Side-chain substitutions in a nanobody modelled against a bacterial LexA repressor DNA-binding domain-containing protein

The site on this bacterial LexA repressor DNA-binding domain-containing protein posed a problem of mixed chemistry. Aromatic and aliphatic side chains on a helix lay beside a proline-rich stretch, interspersed with polar and acidic groups that give up contact with water when a binder covers them.

Target sequence: MAENLEKPGVPQPARQFTTKQGQYLAFIYNYTAINGRPPSEADMQRYFRTAPPNVHDMILRLDEGGWIERTPGQARSIRVLVPPEELPVLKA

Starting nanobody: QLQLVESGGGLVQAGGSMRLSCAASGTNPRTVLGWHRQAPGKQRELVAKILIPVINYDDSVKGRFTISRDNTKNTVYLQMNSLKVEDTAVYYCAAEVLSRDTKTYWGQGTQVTVSS

The predicted pose of the binder on its target:
């Protein structure tokens, strides 16, 4: 089921995030588990090698999807709502 | 049944290197694996932990120690270079099962002794 998320044109099942969204969720989860606090947007920019607006837009989409909670304007406030068992393995 | 079995400890001269291994059966890729150490008369303290690819090292070992993990073998490693006498301790493998009720499981420990 998880491998089908990467196939073009396959409709995503309910409660499924895209492959890229899943990587962000897994990063936030792993970073928090290891460092004891959520990543900043800058941490995500560095990890995913992308510009600040791209990270911010992704965060808004994750929030709209119901996969995270956060406090707008507060750094390091993102919490993953997806059960850990449903998260993809984070690509190195 | 989660089991942690360390190997690789022993006696080494200062400046030397040593590699510890921990077979962490019963774990999965979402289990946090790590190494802690307890020197004589001190509290057990974190050395390094990993949930691929995220790693955290204690400041005292950064640049000298490297943690790595092979999820296909359920094994975590600690490569220790440039060893110092103060690195002498019993080293414990640890597995943190992340859930609402986080539990930490420990290995039996392996002695590392660094002689001057």
């Amino acid at each position: 089921m998880a491998e089908n998320l990467e196939k073009p044109g396959v409709p995503q099942p309910a409660r499924q995030f895209t492959t890229k969204q899943g990587q962000y969720l897994a990063f936030i989860y792993n970073y928090t588990a290891i460092n004891g606090r959520p990543p900043s947007e800058a941490d995500m920019q560095r990890y995913f090698r992308t510009a600040p607006p791209n990270v911010h837009d992704m965060i808004l989409r994750l929030d709209e999807g119901g996969w995270i909670e956060r406090t707008p304007g507060q750094a390091r406030s993102i919490r993953v709502l997806v059960p850990p068992e449903e998260l993809p393995v984070l690509k190195a | 049944q989660l089991q942690l079995v360390e190997s690789g400890g022993g006696l080494v001269q200062a400046g030397g290197s040593m590699r510890l291994s921990c077979a962490a059966s019963g774990t999965n890729p979402r289990t946090v694996l790590g190494w802690h150490r307890q020197a004589p008369g001190k509290q057990r303290e974190l050395v390094a932990k990993i949930l691929i690819p995220v790693i955290n090292y204690d400041d005292s070992v950064k640049g000298r120690f490297t943690i790595s993990r092979d999820n296909t073998k359920n094994t975590v490693y600690l490569q220790m270079n440039s060893l110092k006498v103060e690195d002498t301790a019993v080293y414990y493998c640890a597995a943190e099962v992340l859930s609402r009720d986080t539990k930490t499981y420990w290995g039996q420990g392996t002695q590392v002794t660094v002689s001057s």

All structures and changes in binding were computational predictions, with no experimental measurement. Residues were numbered sequentially along each chain, without an antibody numbering scheme. Every substitution was made in the nanobody, and each mutant was compared with its parent, the best design up to that point.

1. L51S replaced a CDR2 leucine that lay against target Asn30 and Ile34. Predicted affinity was far lower. The mutant could not be placed reliably on the target, which suggested that the small, polar serine had removed an important nonpolar anchor.

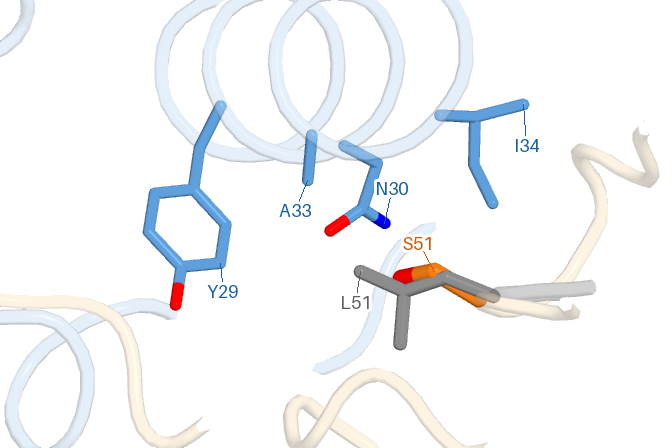
L51S near target Tyr29, Asn30, Ala33 and Ile34, with the old side chain gray, the new one orange and target residues blue. Dashes in these pictures mark polar contacts in a single prediction; a bond that most other predictions lack is treated as absent in the text.

2. I52D altered a CDR2 residue whose backbone formed a hydrogen bond to target Asn30. Predicted affinity was higher, and the mutant became the parent. Aspartate made the same backbone bond, so the contacts did not explain the gain.

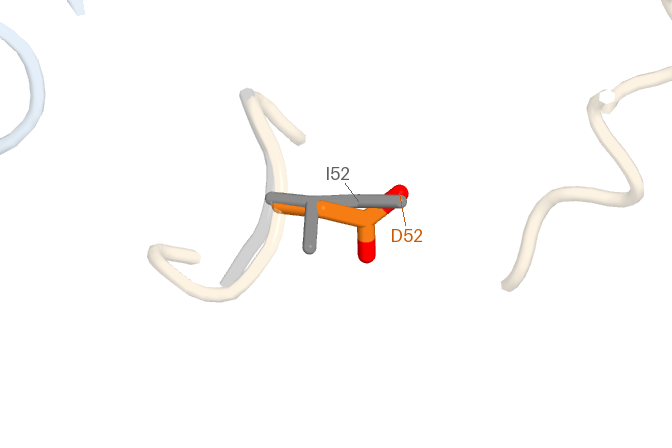
I52D, with no target residue near enough to be drawn.

3. L51Y put an aromatic ring in place of the leucine touching target Asn30 and Ile34. The result was a much lower predicted affinity. No dependable binding geometry emerged, and tyrosine was probably too bulky for the space that leucine had filled.

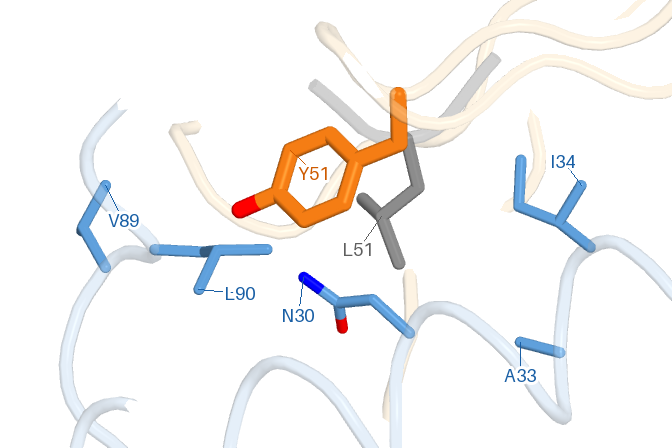
L51Y with target Asn30, Ala33, Ile34, Val89 and Leu90.

4. V54Y enlarged a CDR2 valine that contacted target Phe27, Asn30, Tyr31 and Ile34. Predicted affinity fell sharply. Tyrosine reached the same residues, but neighbouring binder Pro53 lost its contacts with target Tyr47, Leu90 and Ala92. Accommodating the ring and its hydroxyl may have displaced the loop.

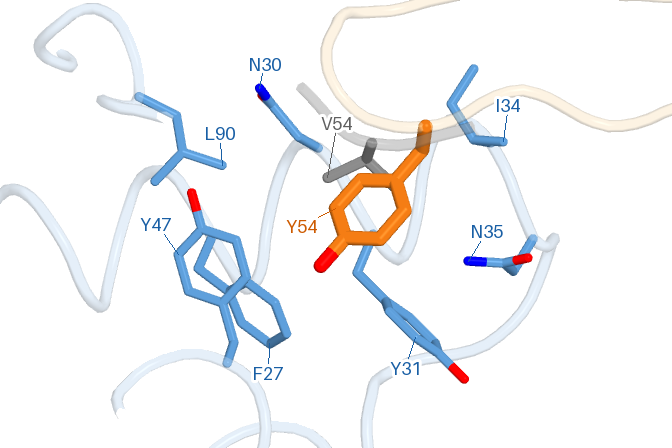
V54Y among target Phe27, Asn30, Tyr31, Ile34, Tyr47 and Leu90.

5. V54F changed the same valine, while N56G removed an asparagine that rested on target Ile34 and hydrogen-bonded to its backbone. This mutant had higher predicted affinity and was carried forward. Phenylalanine kept the valine's partners and added target Leu90, whereas glycine only grazed Ile34, and binder Pro53 lost target Ala92. Extra nonpolar burial or a more flexible loop could have outweighed the lost bond, but the two substitutions were not separated.

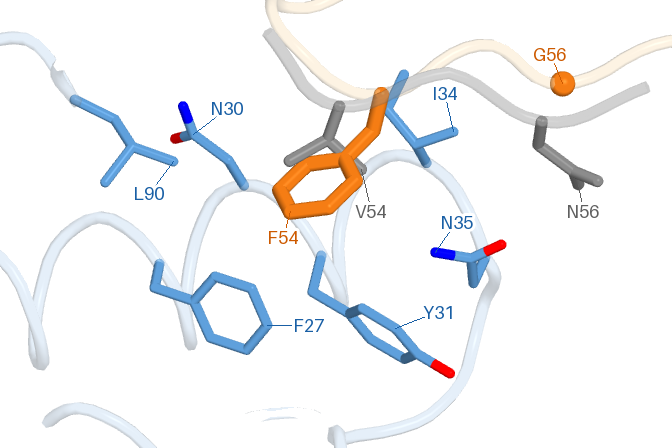
V54F and N56G with target Phe27, Asn30, Tyr31, Ile34 and Leu90.

6. K49I replaced a CDR2 lysine that hydrogen-bonded to the backbone of target Ala33 and leaned on Ile34. Predicted affinity was lower. Isoleucine still touched Ile34 but had no amine to donate the bond, a loss that new packing elsewhere apparently did not offset.

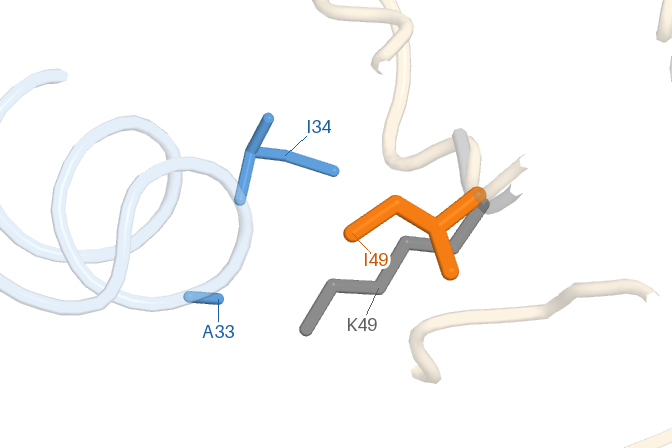
K49I beside target Ala33 and Ile34.

7. P29A, F54N and R100T spanned all three CDRs. The proline had touched target Val89, the phenylalanine had sat among target Phe27, Asn30, Tyr31, Ile34 and Leu90, and the arginine had formed a salt bridge with target Glu85. A large drop in predicted affinity followed. Alanine retained Val89, but the salt bridge disappeared and asparagine reached only Asn30 and Ile34. A polar amide in this mostly hydrophobic pocket was a plausible cause, though not an isolated one.

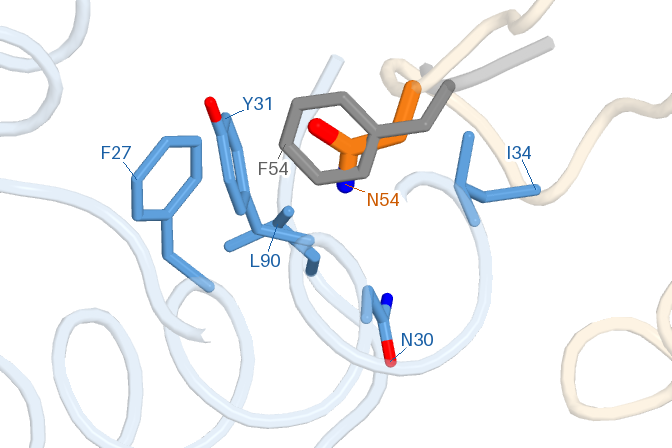
F54N with target Phe27, Asn30, Tyr31, Ile34 and Leu90.

8. P53Y replaced the proline lying against target Tyr47 and Leu90, and R100S removed the arginine paired with target Glu85. Together they lowered predicted affinity. Tyrosine touched target Ala92 instead, serine made no lasting contact, and binder Asp52 lost its backbone bond to target Asn30. The rigid proline may have held CDR2 in a shape suited to that bond.

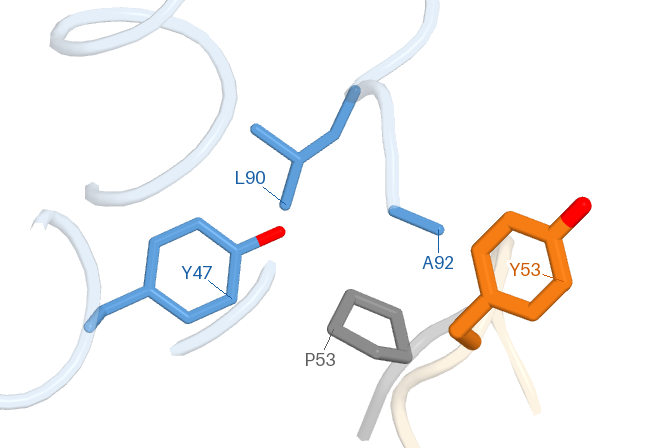
P53Y with target Tyr47, Leu90 and Ala92.

9. K49Q, I50V and L51I changed consecutive CDR2 residues. The lysine had bonded to target Ala33, the isoleucine had brushed target Ile34, and the leucine had covered target Asn30 and Ile34. Predicted affinity was far below the parent's. The packing partners were unchanged, but glutamine did not bond to Ala33. That loss, a poorer fit of the β-branched isoleucine at position 51, or both could have been responsible.

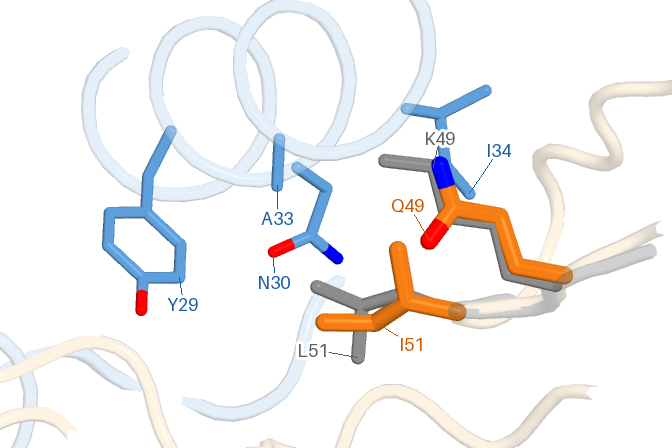
L51I and K49Q with target Tyr29, Asn30, Ala33 and Ile34.

10. R30K, D52E and R100N were combined. Binder Arg30 in CDR1 had skimmed the target between Pro84 and Val89, Asp52 had bonded to target Asn30, and Arg100 had paired with target Glu85. Predicted affinity was essentially unchanged. The Asn30 bond and the salt bridge were lost, while the new lysine bonded to the backbone of target Glu85 and Leu87 and touched Val89. Gains and losses may have cancelled, or these polar contacts may have counted for little.

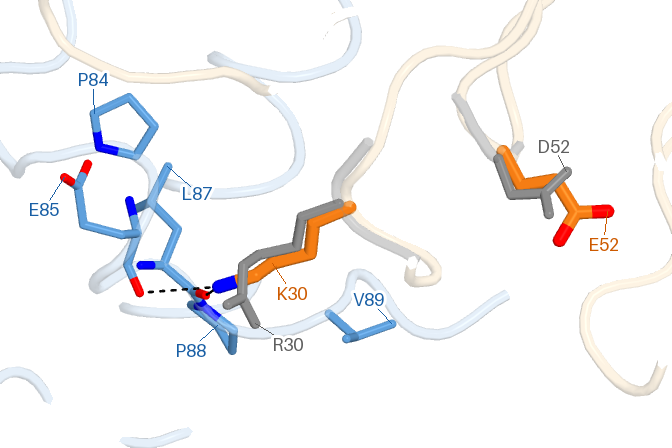
R30K and D52E with target Pro84, Glu85, Leu87, Pro88 and Val89.

11. R30K was paired with S99Y in CDR3, where the serine, like the arginine, had made only glancing contact around target Pro84 and Glu85. The mutant roughly matched the parent in predicted affinity and was not kept. Lysine bonded to the backbone of target Leu87, tyrosine rested on Pro84, and binder Leu98 gained a backbone bond to target Tyr29. The contacts did not show why these additions brought no net benefit.

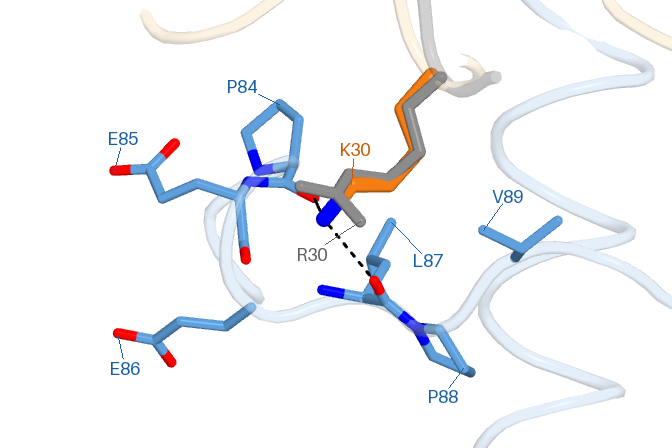
R30K beside the target stretch from Pro84 to Val89.

12. R30E reversed the charge of the arginine near target Glu85, and L98K replaced a CDR3 leucine that touched target Tyr29 and Pro84. Predicted affinity was much lower. Glutamate contacted target Val89, and lysine kept the leucine's partners while adding target Leu87. However, CDR2 lost its backbone bond to target Asn30 and its proline contact with target Leu90. Repulsion between the new glutamate and the acidic target stretch may have shifted the binder.

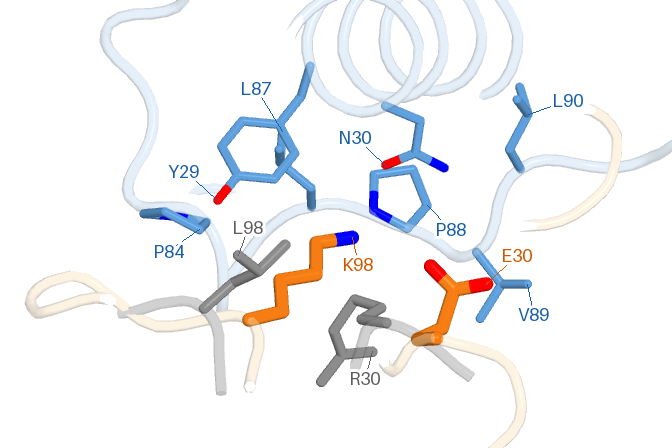
L98K and R30E with target Tyr29, Asn30, Pro84, Leu87 and Val89.

13. D52L, L98K and S99W replaced the aspartate bonded to target Asn30, the leucine on target Tyr29 and Pro84, and the serine at the margin of target Pro84 and Glu85. Predicted affinity rose, and all three substitutions entered the parent. Leucine preserved the Asn30 bond, while lysine bonded through its backbone to Tyr29 and touched target Ala33. Tryptophan spread across target Leu81, Val82, Pro83 and Pro84, a nonpolar patch that probably suited its broad indole ring.

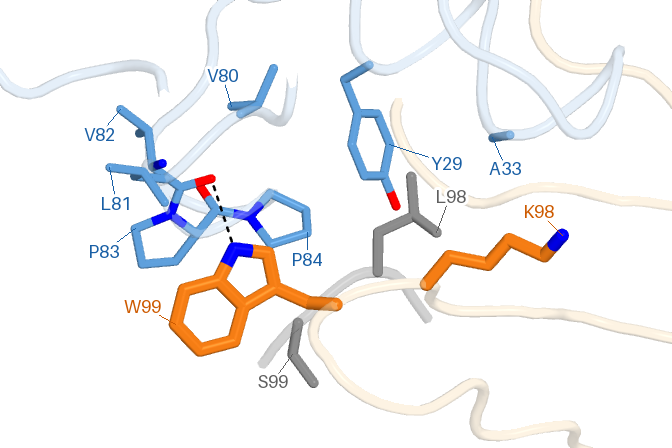
S99W and L98K with target Tyr29, Ala33 and Val80 to Pro84, the old binder superimposed on the new pose.

14. K49R lengthened the residue bonded to target Ala33, and L51V shortened the one covering target Tyr29, Asn30 and Ile34. The pair gave a far lower predicted affinity. Arginine bonded to the backbone of Ile34 instead of Ala33, and valine no longer reached Tyr29. Charge and hydrophobicity were conserved, so length and shape appeared to matter at one or both positions.

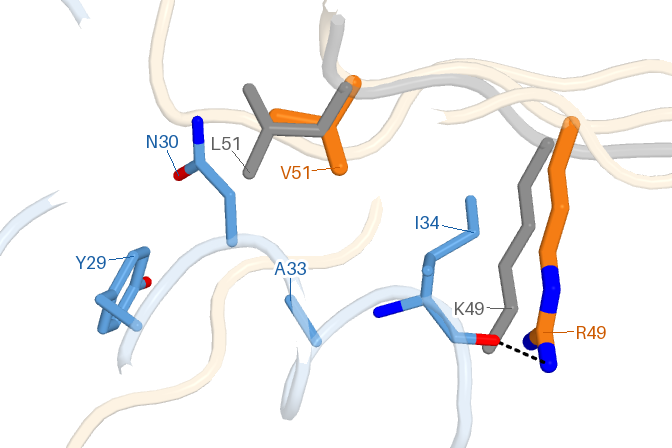
L51V and K49R with target Tyr29, Asn30, Ala33 and Ile34.

15. W99S restored serine in place of the tryptophan lying across target Leu81 to Pro84. Predicted affinity declined. Serine scarcely reached target Pro84 and Glu85, and binder Lys98 lost its backbone bond to target Tyr29. This single reversion isolated a contribution from tryptophan, which probably both buried the patch and steadied CDR3.

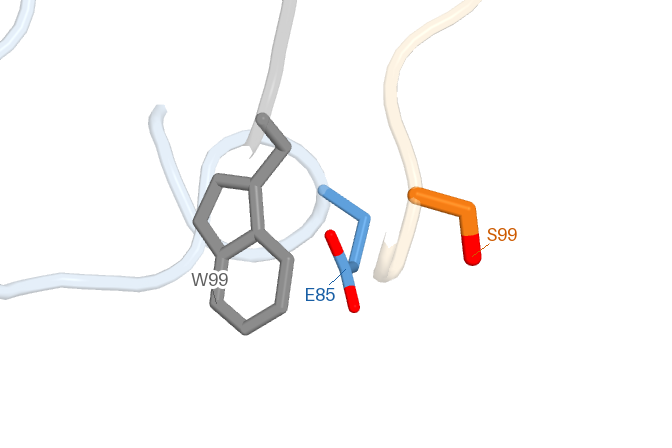
W99S with target Glu85, the old binder superimposed on the new pose.

16. K49M replaced the lysine bonded to target Ala33, and G56V added a side chain where glycine had hardly met target Ile34. The mutant's predicted affinity was lower. Both new residues lay against Ile34, but the Ala33 bond was gone. As with K49I, nonpolar contact seemed a poor exchange for that bond, although valine may have carried its own cost.

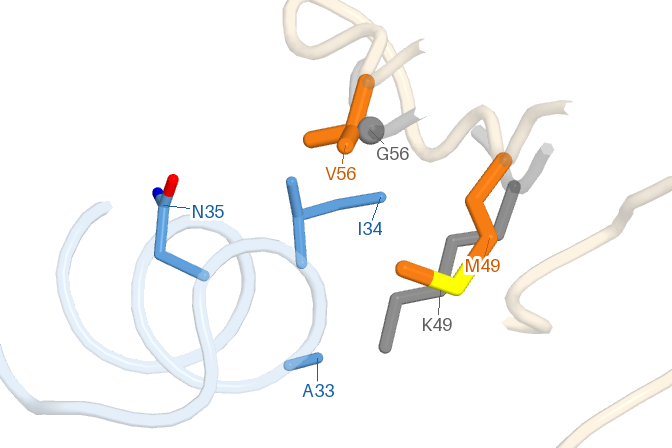
K49M and G56V with target Ala33, Ile34 and Asn35.

17. F54L replaced the ring among target Phe27, Asn30, Tyr31 and Ile34, and K98L reverted the lysine contacting target Tyr29 and Ala33. Predicted affinity was higher, making this mutant the parent. Binder Leu54 exchanged Ile34 for target Leu90, and Leu98 kept the backbone bond while fitting against target Tyr29, Thr32 and Ala33. Binder Leu51 also gained a backbone bond to Asn30. The leucines may have seated both loops better on the helix, but neither could be credited alone.

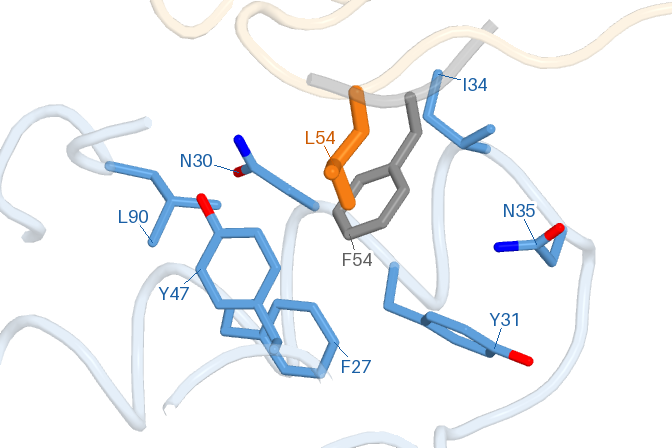
F54L among target Phe27, Asn30, Tyr31, Ile34, Tyr47 and Leu90.

18. L52N placed an amide on the residue whose backbone bonded to target Asn30. Predicted affinity stayed about the same, and the parent was retained. The bond persisted, consistent with a position that engaged the target mainly through its backbone.

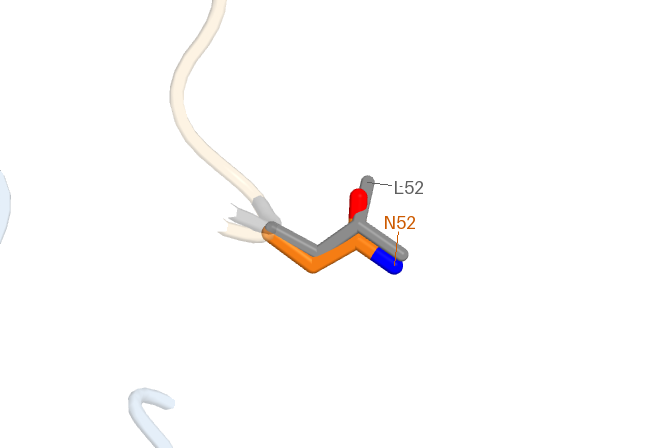
L52N, with no target residue close enough to be shown.

The best design overall was mutant 17, which differed from the start by I52L, V54L, N56G and S99W. Its predicted affinity was far higher than that of the starting nanobody, and its interface was modelled with confidence.

Final nanobody: QLQLVESGGGLVQAGGSMRLSCAASGTNPRTVLGWHRQAPGKQRELVAKILLPLIGYDDSVKGRFTISRDNTKNTVYLQMNSLKVEDTAVYYCAAEVLWRDTKTYWGQGTQVTVSS

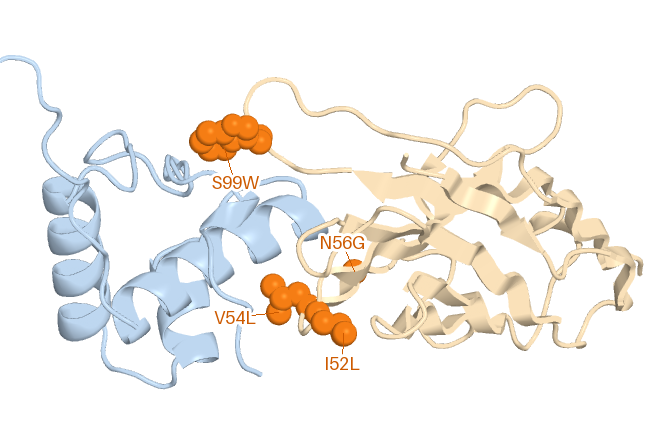
The final complex, with the target pale blue, the binder pale orange and side chains that differ from the start as orange spheres.

Taken together, the predictions favored a binder that held the target helix from Phe27 to Ile34 with closely fitted nonpolar side chains and backbone hydrogen bonds. In CDR2 this meant Leu51 against target Tyr29, Asn30 and Ile34, and Lys49 bonded to the backbone of target Ala33. Every mutant that altered either had lower predicted affinity. The favored designs also had proline at position 53, leucine or phenylalanine at 54, and glycine at 56. Position 52 accepted aspartate, leucine or asparagine, each of which kept the backbone bond to target Asn30.

In CDR3, the predictions favored tryptophan at position 99 over target Leu81 to Pro84. Leucine at 98 lay against the helix in the best design, although lysine was also accommodated. In CDR1, arginine or lysine suited position 30 near target Glu85. The clearest things to avoid were serine or tyrosine at 51, tyrosine at 54 (tested only alongside binder Asn56), loss of the amine at 49 and serine at 99. Evidence from combined substitutions also argued against β-branched residues at 51, tyrosine at 53, asparagine at 54 and a negative charge at 30.